Researcher: The target is a cyclase/dehydrase from Rhodospirillaceae, possibly a single domain of it: MARYHAERPVPFSADQMFDLVADVERYPEFVPWWTAARVTHTTPTLYHTTQSMGLGPVHLTFASETHLRRPERIHVTATGGGVRTLVLTWQFTPRPQGCLTRLDMTLEMTSPALDLLVGRLSREAARTLVEAFERRARAVYPRHGRLARPGLTRP

The starting design is a 78-residue minibinder: SVRIDLRALARYYADDGSRQALRAARRLAELAEQGKTRAGLRLAAAYLRFERKERRGEATDEDVEDFEDFADHVDEED

Structure prediction before any mutation:
Amino acid sequence: MARYHAERPVPFSADQMFDLVADVERYPEFVPWWTAARVTHTTPTLYHTTQSMGLGPVHLTFASETHLRRPERIHVTATGGGVRTLVLTWQFTPRPQGCLTRLDMTLEMTSPALDLLVGRLSREAARTLVEAFERRARAVYPRHGRLARPGLTRP
Amino acid sequence: SVRIDLRALARYYADDGSRQALRAARRLAELAEQGKTRAGLRLAAAYLRFERKERRGEATDEDVEDFEDFADHVDEED
């Protein structure tokens, strides 16, 4: 069983970060190892997704359910197709200068050998997610809660 | 679904560069040529268990011999 968690304060609101993470079909634009994502059913609080990703020598395609509690929580679950259990939770906690973005992941594959290999590769990949979303936020949103810096005030 | 590219896995281990990673990489390439994906996955997992011991300074000469013997015979059926 692979587990990963990370926290990162970001200078974007909980609403802003939530909306980026909830828009799963955009992930291939800025997460290099995320190769496809398609939403197949949507309500205000739930969507179903088919996702594909390439983790080096391993290619995964699986269906997942995503539960939404805007703006504070996104909860993803999957089982099937070689995945015994995937639970991935995003949390966005408001802070004076933006929000605290938290990622928790638990992954277990159906076979022990697969669990070791995919567990290693998925932790390596997950480590990059929060940074990728912050980088994407800087590209798509106006600045939030920061004082101007010398390089940012240049003409 | 899960798909394993055994040749890419061999290259992944070859990039590690340690002696036992290179041995695993060579065996993975052989198993890939023979279409033996299940054996290749078992070898990859065995190397990851060994590599963890080695990084912790806990790997013995017996651990090295056991890994090498496993790699040589991983595709033999009972």

Where do they meet?

Modeller: Every structure and outcome here is computed, and none comes from a binding measurement. The binder's opening strand and the loop after it form backbone hydrogen bonds with target Pro57, His59, Thr61 and Gly81. Its first and third helices lie against a target helix bearing Ala113, Leu114, Leu116, Leu117, Arg120 and Leu121. Each trial alters the incumbent, meaning the best binder design so far, and is compared with it.

Researcher: What comes of changing threonine 37 to valine, in the third helix?

Modeller: The variant is predicted to bind more tightly and becomes the incumbent. Neither residue makes steady contact with the target, so the interface doesn't explain why trading a hydroxyl for a methyl helps.

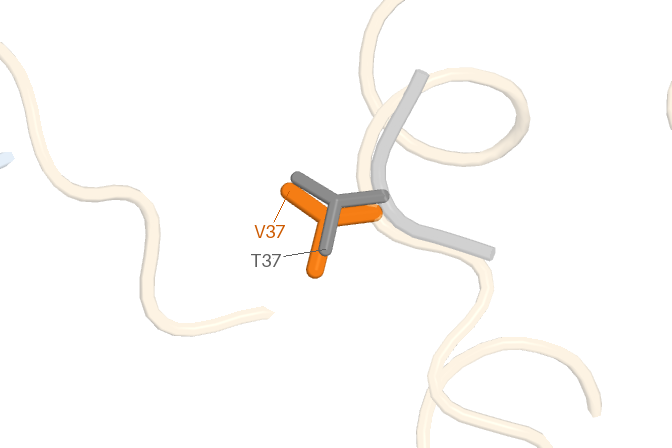
Threonine 37 to valine, with no target residue near enough to draw; close-ups show old side chains gray, new ones orange and target residues blue. These views use one predicted model apiece and draw its polar contacts as dashes; the description keeps to bonds found in a majority of the models.

Researcher: And serine 1 to glutamate, at the start of the strand?

Modeller: Predicted binding is about the same, so the incumbent stays. Both residues bond to target Thr61 and Gly81 through the backbone, which probably makes the added charge unimportant.

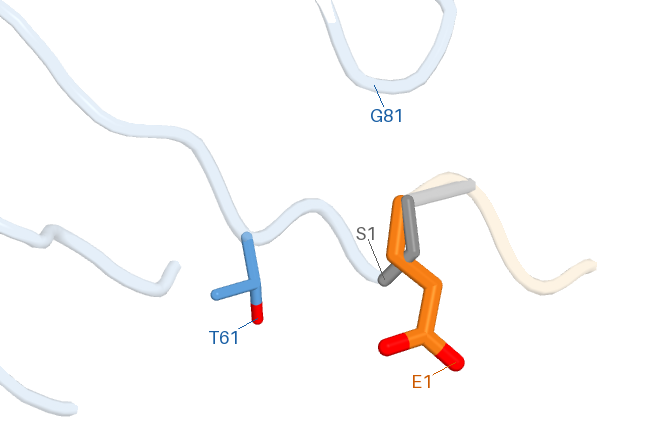
Serine 1 to glutamate, beside target Thr61 and Gly81.

Researcher: How about leucine 41 to isoleucine, in the third helix?

Modeller: That is expected to be a weaker binder and is dropped. Leu41 rests against target Ala113, Leu114 and Leu117, whereas isoleucine loses Leu117. Branching closer to the backbone may restrict its reach. New packing by binder Val2 on target Gly82, and by binder Ile4 on target Val58 and Leu114, does not compensate.

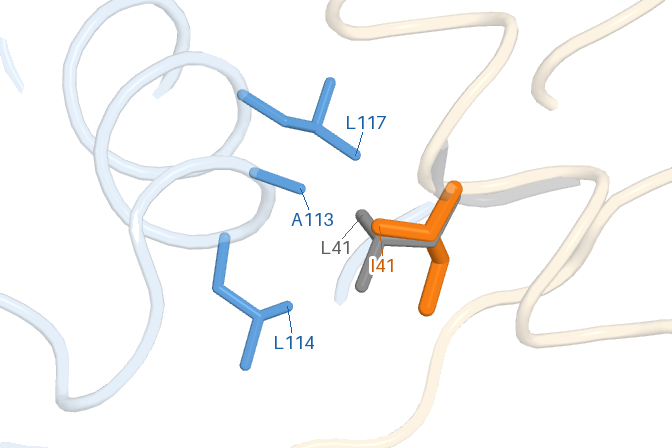
Leucine 41 to isoleucine, with target Ala113, Leu114 and Leu117.

Researcher: What about isoleucine 4 to tyrosine together with aspartate 5 to glutamate?

Modeller: Predicted binding is far weaker, and neither swap is kept. Ile4, in the strand, only grazes target Pro57, Val58 and Leu114, while Asp5, in the following loop, bonds to Pro57 through the backbone. The variant cannot be placed reliably on the target, so its contacts are unknown and neither swap can be singled out.

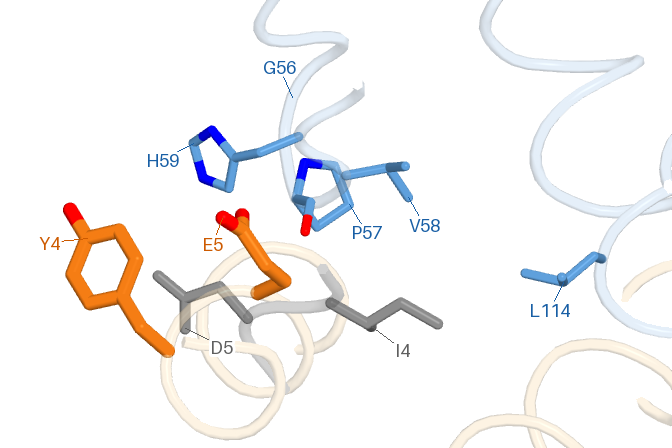
Isoleucine 4 to tyrosine and aspartate 5 to glutamate, laid onto the earlier design's pose near target Pro57, Val58 and Leu114.

Researcher: And isoleucine 4 to phenylalanine?

Modeller: It is predicted to bind far more weakly, so Ile4 stays. The ring presses against target Val58, Leu114 and Leu117, but binder Leu41 loses its hold on target Ala113, Leu114 and Leu117. The added bulk seems to crowd a useful neighbour off that surface.

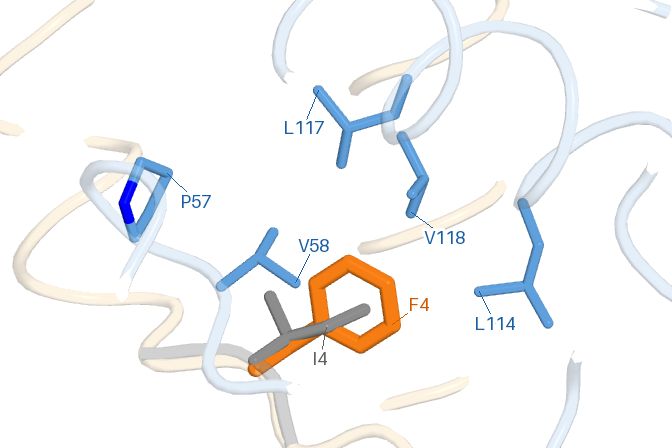
Isoleucine 4 to phenylalanine, among target Val58, Leu114 and Leu117.

Researcher: What happens when a trial combines serine 1 to glutamate with tyrosine 13 to phenylalanine?

Modeller: Predicted binding is stronger, and both swaps join Val37 in the incumbent. Glu1 keeps the backbone bonds to target Thr61 and Gly81. In the binder's first helix, Tyr13 brushes target Leu117, while Phe13 has no lasting contact. Since the glutamate alone makes little difference, removing the tyrosine hydroxyl probably matters, by itself or in combination, though the contacts don't show why.

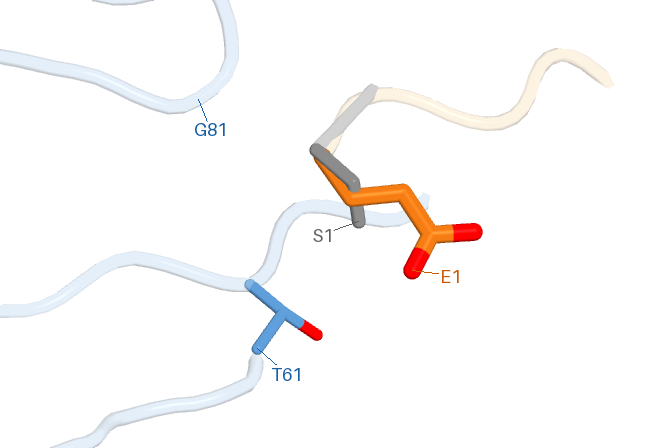
Serine 1 to glutamate, shown with target Thr61 and Gly81.

Researcher: How do alanine 21 to serine and arginine 55 to glutamate fare together?

Modeller: They leave predicted binding essentially unchanged and are not adopted. These positions, in the second and third helices, have no steady target contact before or after, which may be why even a charge reversal is tolerated. Binder Tyr12 gains packing against target Glu124, without evident benefit.

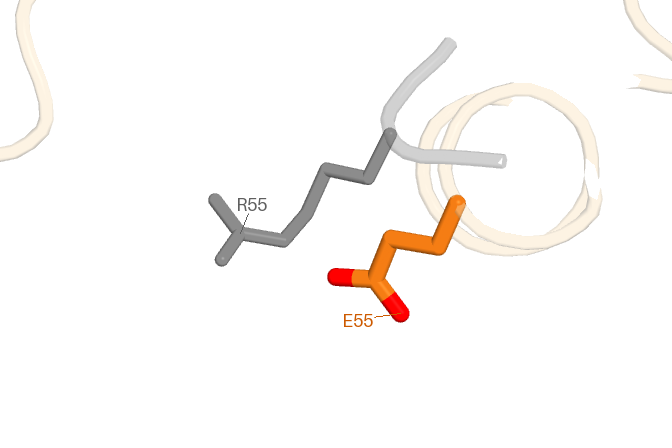
Arginine 55 to glutamate, with no target residue close enough to show.

Researcher: What does isoleucine 4 to valine do?

Modeller: The design is expected to bind about as well, so the incumbent stands. Valine still lightly touches target Pro57, Val58 and Leu114, and now Leu117. Packing lapses between binder Arg3 and target His59, and between binder Leu41 and target Ala113, at no apparent cost. A compact aliphatic residue seems sufficient here.

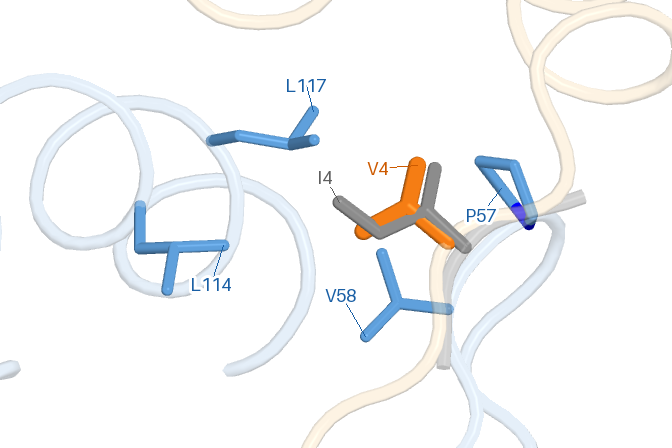
Isoleucine 4 to valine, near target Pro57, Val58, Leu114 and Leu117.

Researcher: And alanine 8 to leucine, in the first helix?

Modeller: There is no clear change in predicted binding, and Ala8 remains. Either residue sits against target Pro57, so the longer side chain finds no new partner. Binder Arg3 again stops leaning on target His59.

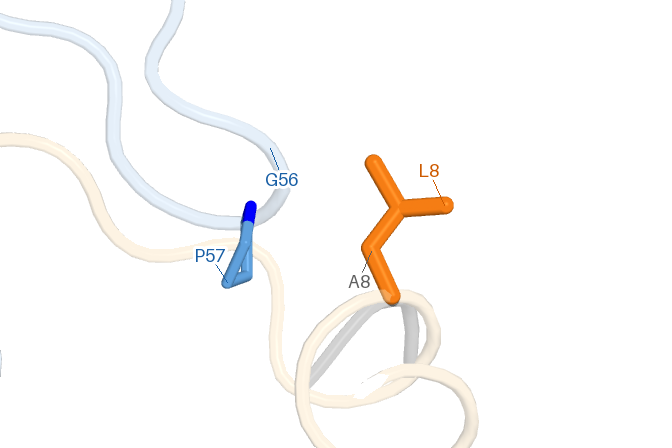
Alanine 8 to leucine, beside target Gly56 and Pro57.

Researcher: What about glutamate 1 to leucine?

Modeller: Predicted binding holds level, so Glu1 stays. The backbone bonds to target Thr61 and Gly81 persist, while binder Tyr12 picks up target Pro57 and binder Arg3 loses its packing on target His59. Polar, charged and hydrophobic residues behave alike here, suggesting that the backbone does the work.

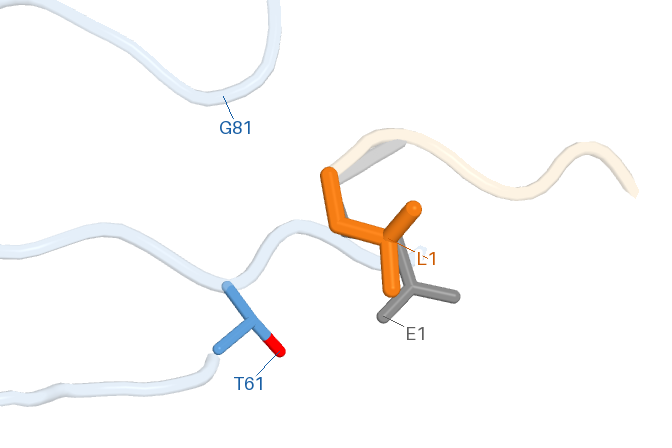
Glutamate 1 to leucine, with target Thr61 and Gly81.

Researcher: Suppose valine 2 to isoleucine comes with leucine 48 to alanine?

Modeller: That pair is expected to give a far weaker binder and is discarded. In the strand, Ile2 keeps valine's contacts with target Leu60 and Leu114 and adds Gly82. In the third helix, Leu48 spans target Leu116, Leu117 and Arg120, but alanine reaches only Leu116. Binder Leu41 also loses target Ala113 and Leu114, and binder Glu1 loses its bond to target Gly81. New contacts, including a salt bridge from binder Asp16 to target Arg120, don't offset this. Lost hydrophobic coverage at position 48 is a plausible cause, but neither swap is tested alone.

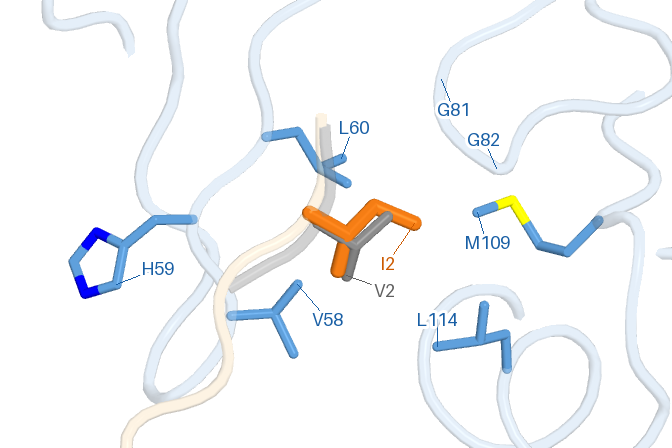
Valine 2 to isoleucine, among target Leu60, Gly82 and Leu114.

Researcher: How does alanine 8 to glycine turn out?

Modeller: It is predicted to bind much like the incumbent, which is retained. Without the methyl group, contact with target Pro57 becomes faint. Taken with the leucine result, this suggests the contact contributes little.

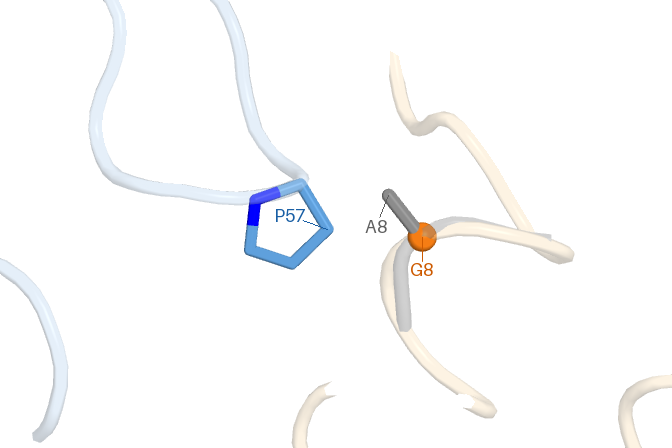
Alanine 8 to glycine, next to target Pro57.

Researcher: And leucine 9 to phenylalanine, in the same helix?

Modeller: Predicted binding is much weaker, so Leu9 stays. Leucine fits against target Pro57 and Leu117. Phenylalanine keeps both and adds target Val58, which binder Ile4 now also presses on. The contacts don't explain the drop, though a rigid ring may fit poorly between the target's loop and helix.

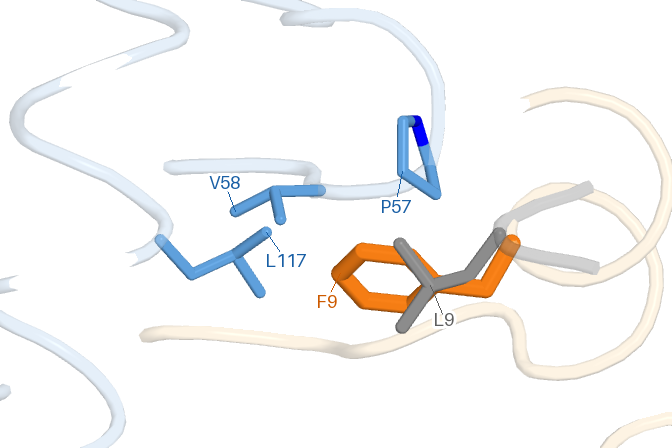
Leucine 9 to phenylalanine, with target Pro57, Val58 and Leu117.

Researcher: What comes of leucine 41 to tryptophan?

Modeller: A comparable binder is expected, and the swap is not carried forward. Tryptophan covers target Ala113, Leu114 and Leu117, as leucine does. Binder Ala45 loses target Ala113, while binder Arg52 gains target Leu116. Set beside isoleucine, this suggests that reaching Leu117 matters more here than size.

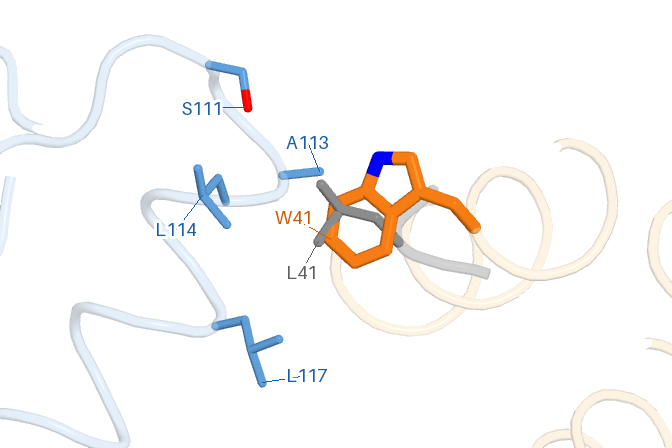
Leucine 41 to tryptophan, beside target Ala113, Leu114 and Leu117.

Researcher: What about valine 2 to leucine with arginine 3 to serine?

Modeller: Predicted binding hardly moves, leaving the incumbent in place. Leu2 still nestles against target Leu60 and Leu114. Ser3 gives up arginine's packing on target His59 but keeps the backbone bond, apparently the more important part. Elsewhere, binder Glu1 loses its bond to target Gly81, while binder Tyr12 and Asp16 gain contacts with target Glu124 and Arg120, respectively.

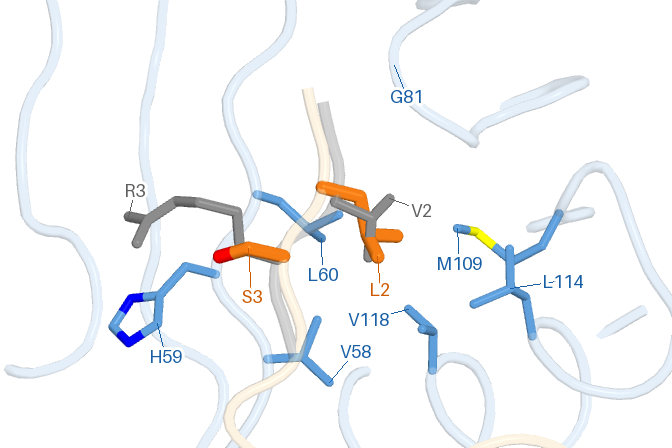
Valine 2 to leucine and arginine 3 to serine, near target His59, Leu60 and Leu114.

Researcher: And alanine 45 to leucine, in the third helix?

Modeller: This variant is predicted to bind much more weakly and is set aside. Both residues touch target Ala113, but with leucine there, binder Leu41, a turn away, loses target Ala113 and Leu114. The larger side chain may prop the helices apart, and a new contact between binder Tyr12 and target Pro57 doesn't make up for it.

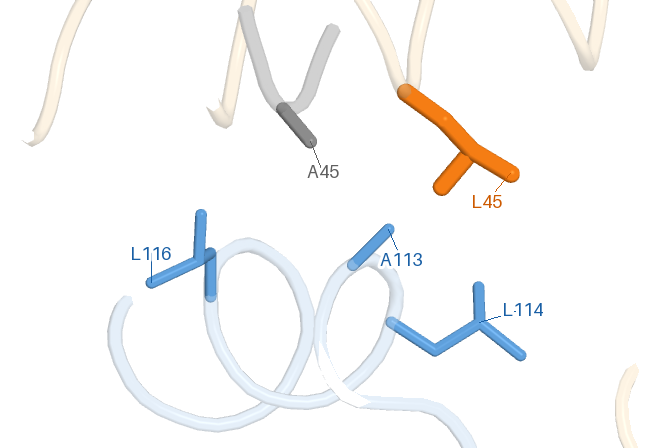
Alanine 45 to leucine, with target Ala113, Leu114 and Leu116.

Researcher: How about valine 2 to serine?

Modeller: Predicted binding is weaker, so Val2 stays. Serine keeps target Leu60 and hydrogen bonds to the backbone of target Thr61 and Gly81, but binder Glu1 loses its own bonds to them. Neither Ser2 nor binder Leu41 now rests on target Leu114. The hydroxyl seems to compete with existing bonds while leaving a greasy patch uncovered, outweighing new contacts from binder Tyr12 and Asp16.

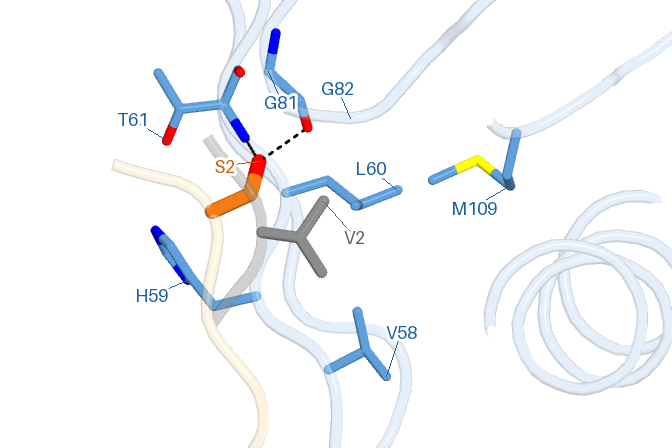
Valine 2 to serine, among target Leu60, Thr61 and Gly81.

Researcher: Which design is best overall?

Modeller: The one carrying serine 1 to glutamate, tyrosine 13 to phenylalanine and threonine 37 to valine. It is predicted to bind far more tightly than the start, with a confidently modelled interface: EVRIDLRALARYFADDGSRQALRAARRLAELAEQGKVRAGLRLAAAYLRFERKERRGEATDEDVEDFEDFADHVDEED

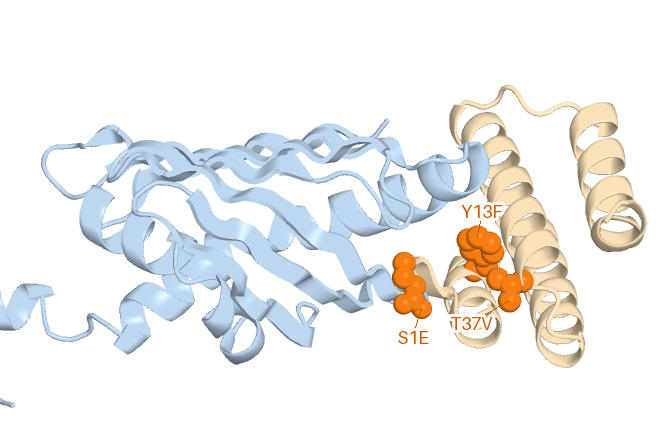
The final complex, with the target pale blue, the binder pale orange and side chains that differ from the start as orange spheres.

Researcher: So what does this target want from a binder?

Modeller: The predictions favor backbone pairing from binder positions 1, 3 and 5 to the target's strand and nearby loops, with latitude in the side chains at 1 and 3, as at 8. Alongside it, they favor hydrophobic coverage: valine or leucine at 2 for target Leu60 and Leu114, leucine at 9 for target Pro57 and Leu117, and leucine or tryptophan at 41 to span target Ala113, Leu114 and Leu117. Binder Leu48 is probably worth keeping, while the salt bridge from binder Glu51 to target Arg120 is untested. Binder Val37 and probably Phe13 are favored despite lacking steady target contacts.

The predictions argue against aromatic rings at 4 and 9, isoleucine at 41, a small polar residue at 2 and bulk at 45. An added contact is no assurance of stronger predicted binding, especially when it pushes binder Leu41 off the target helix.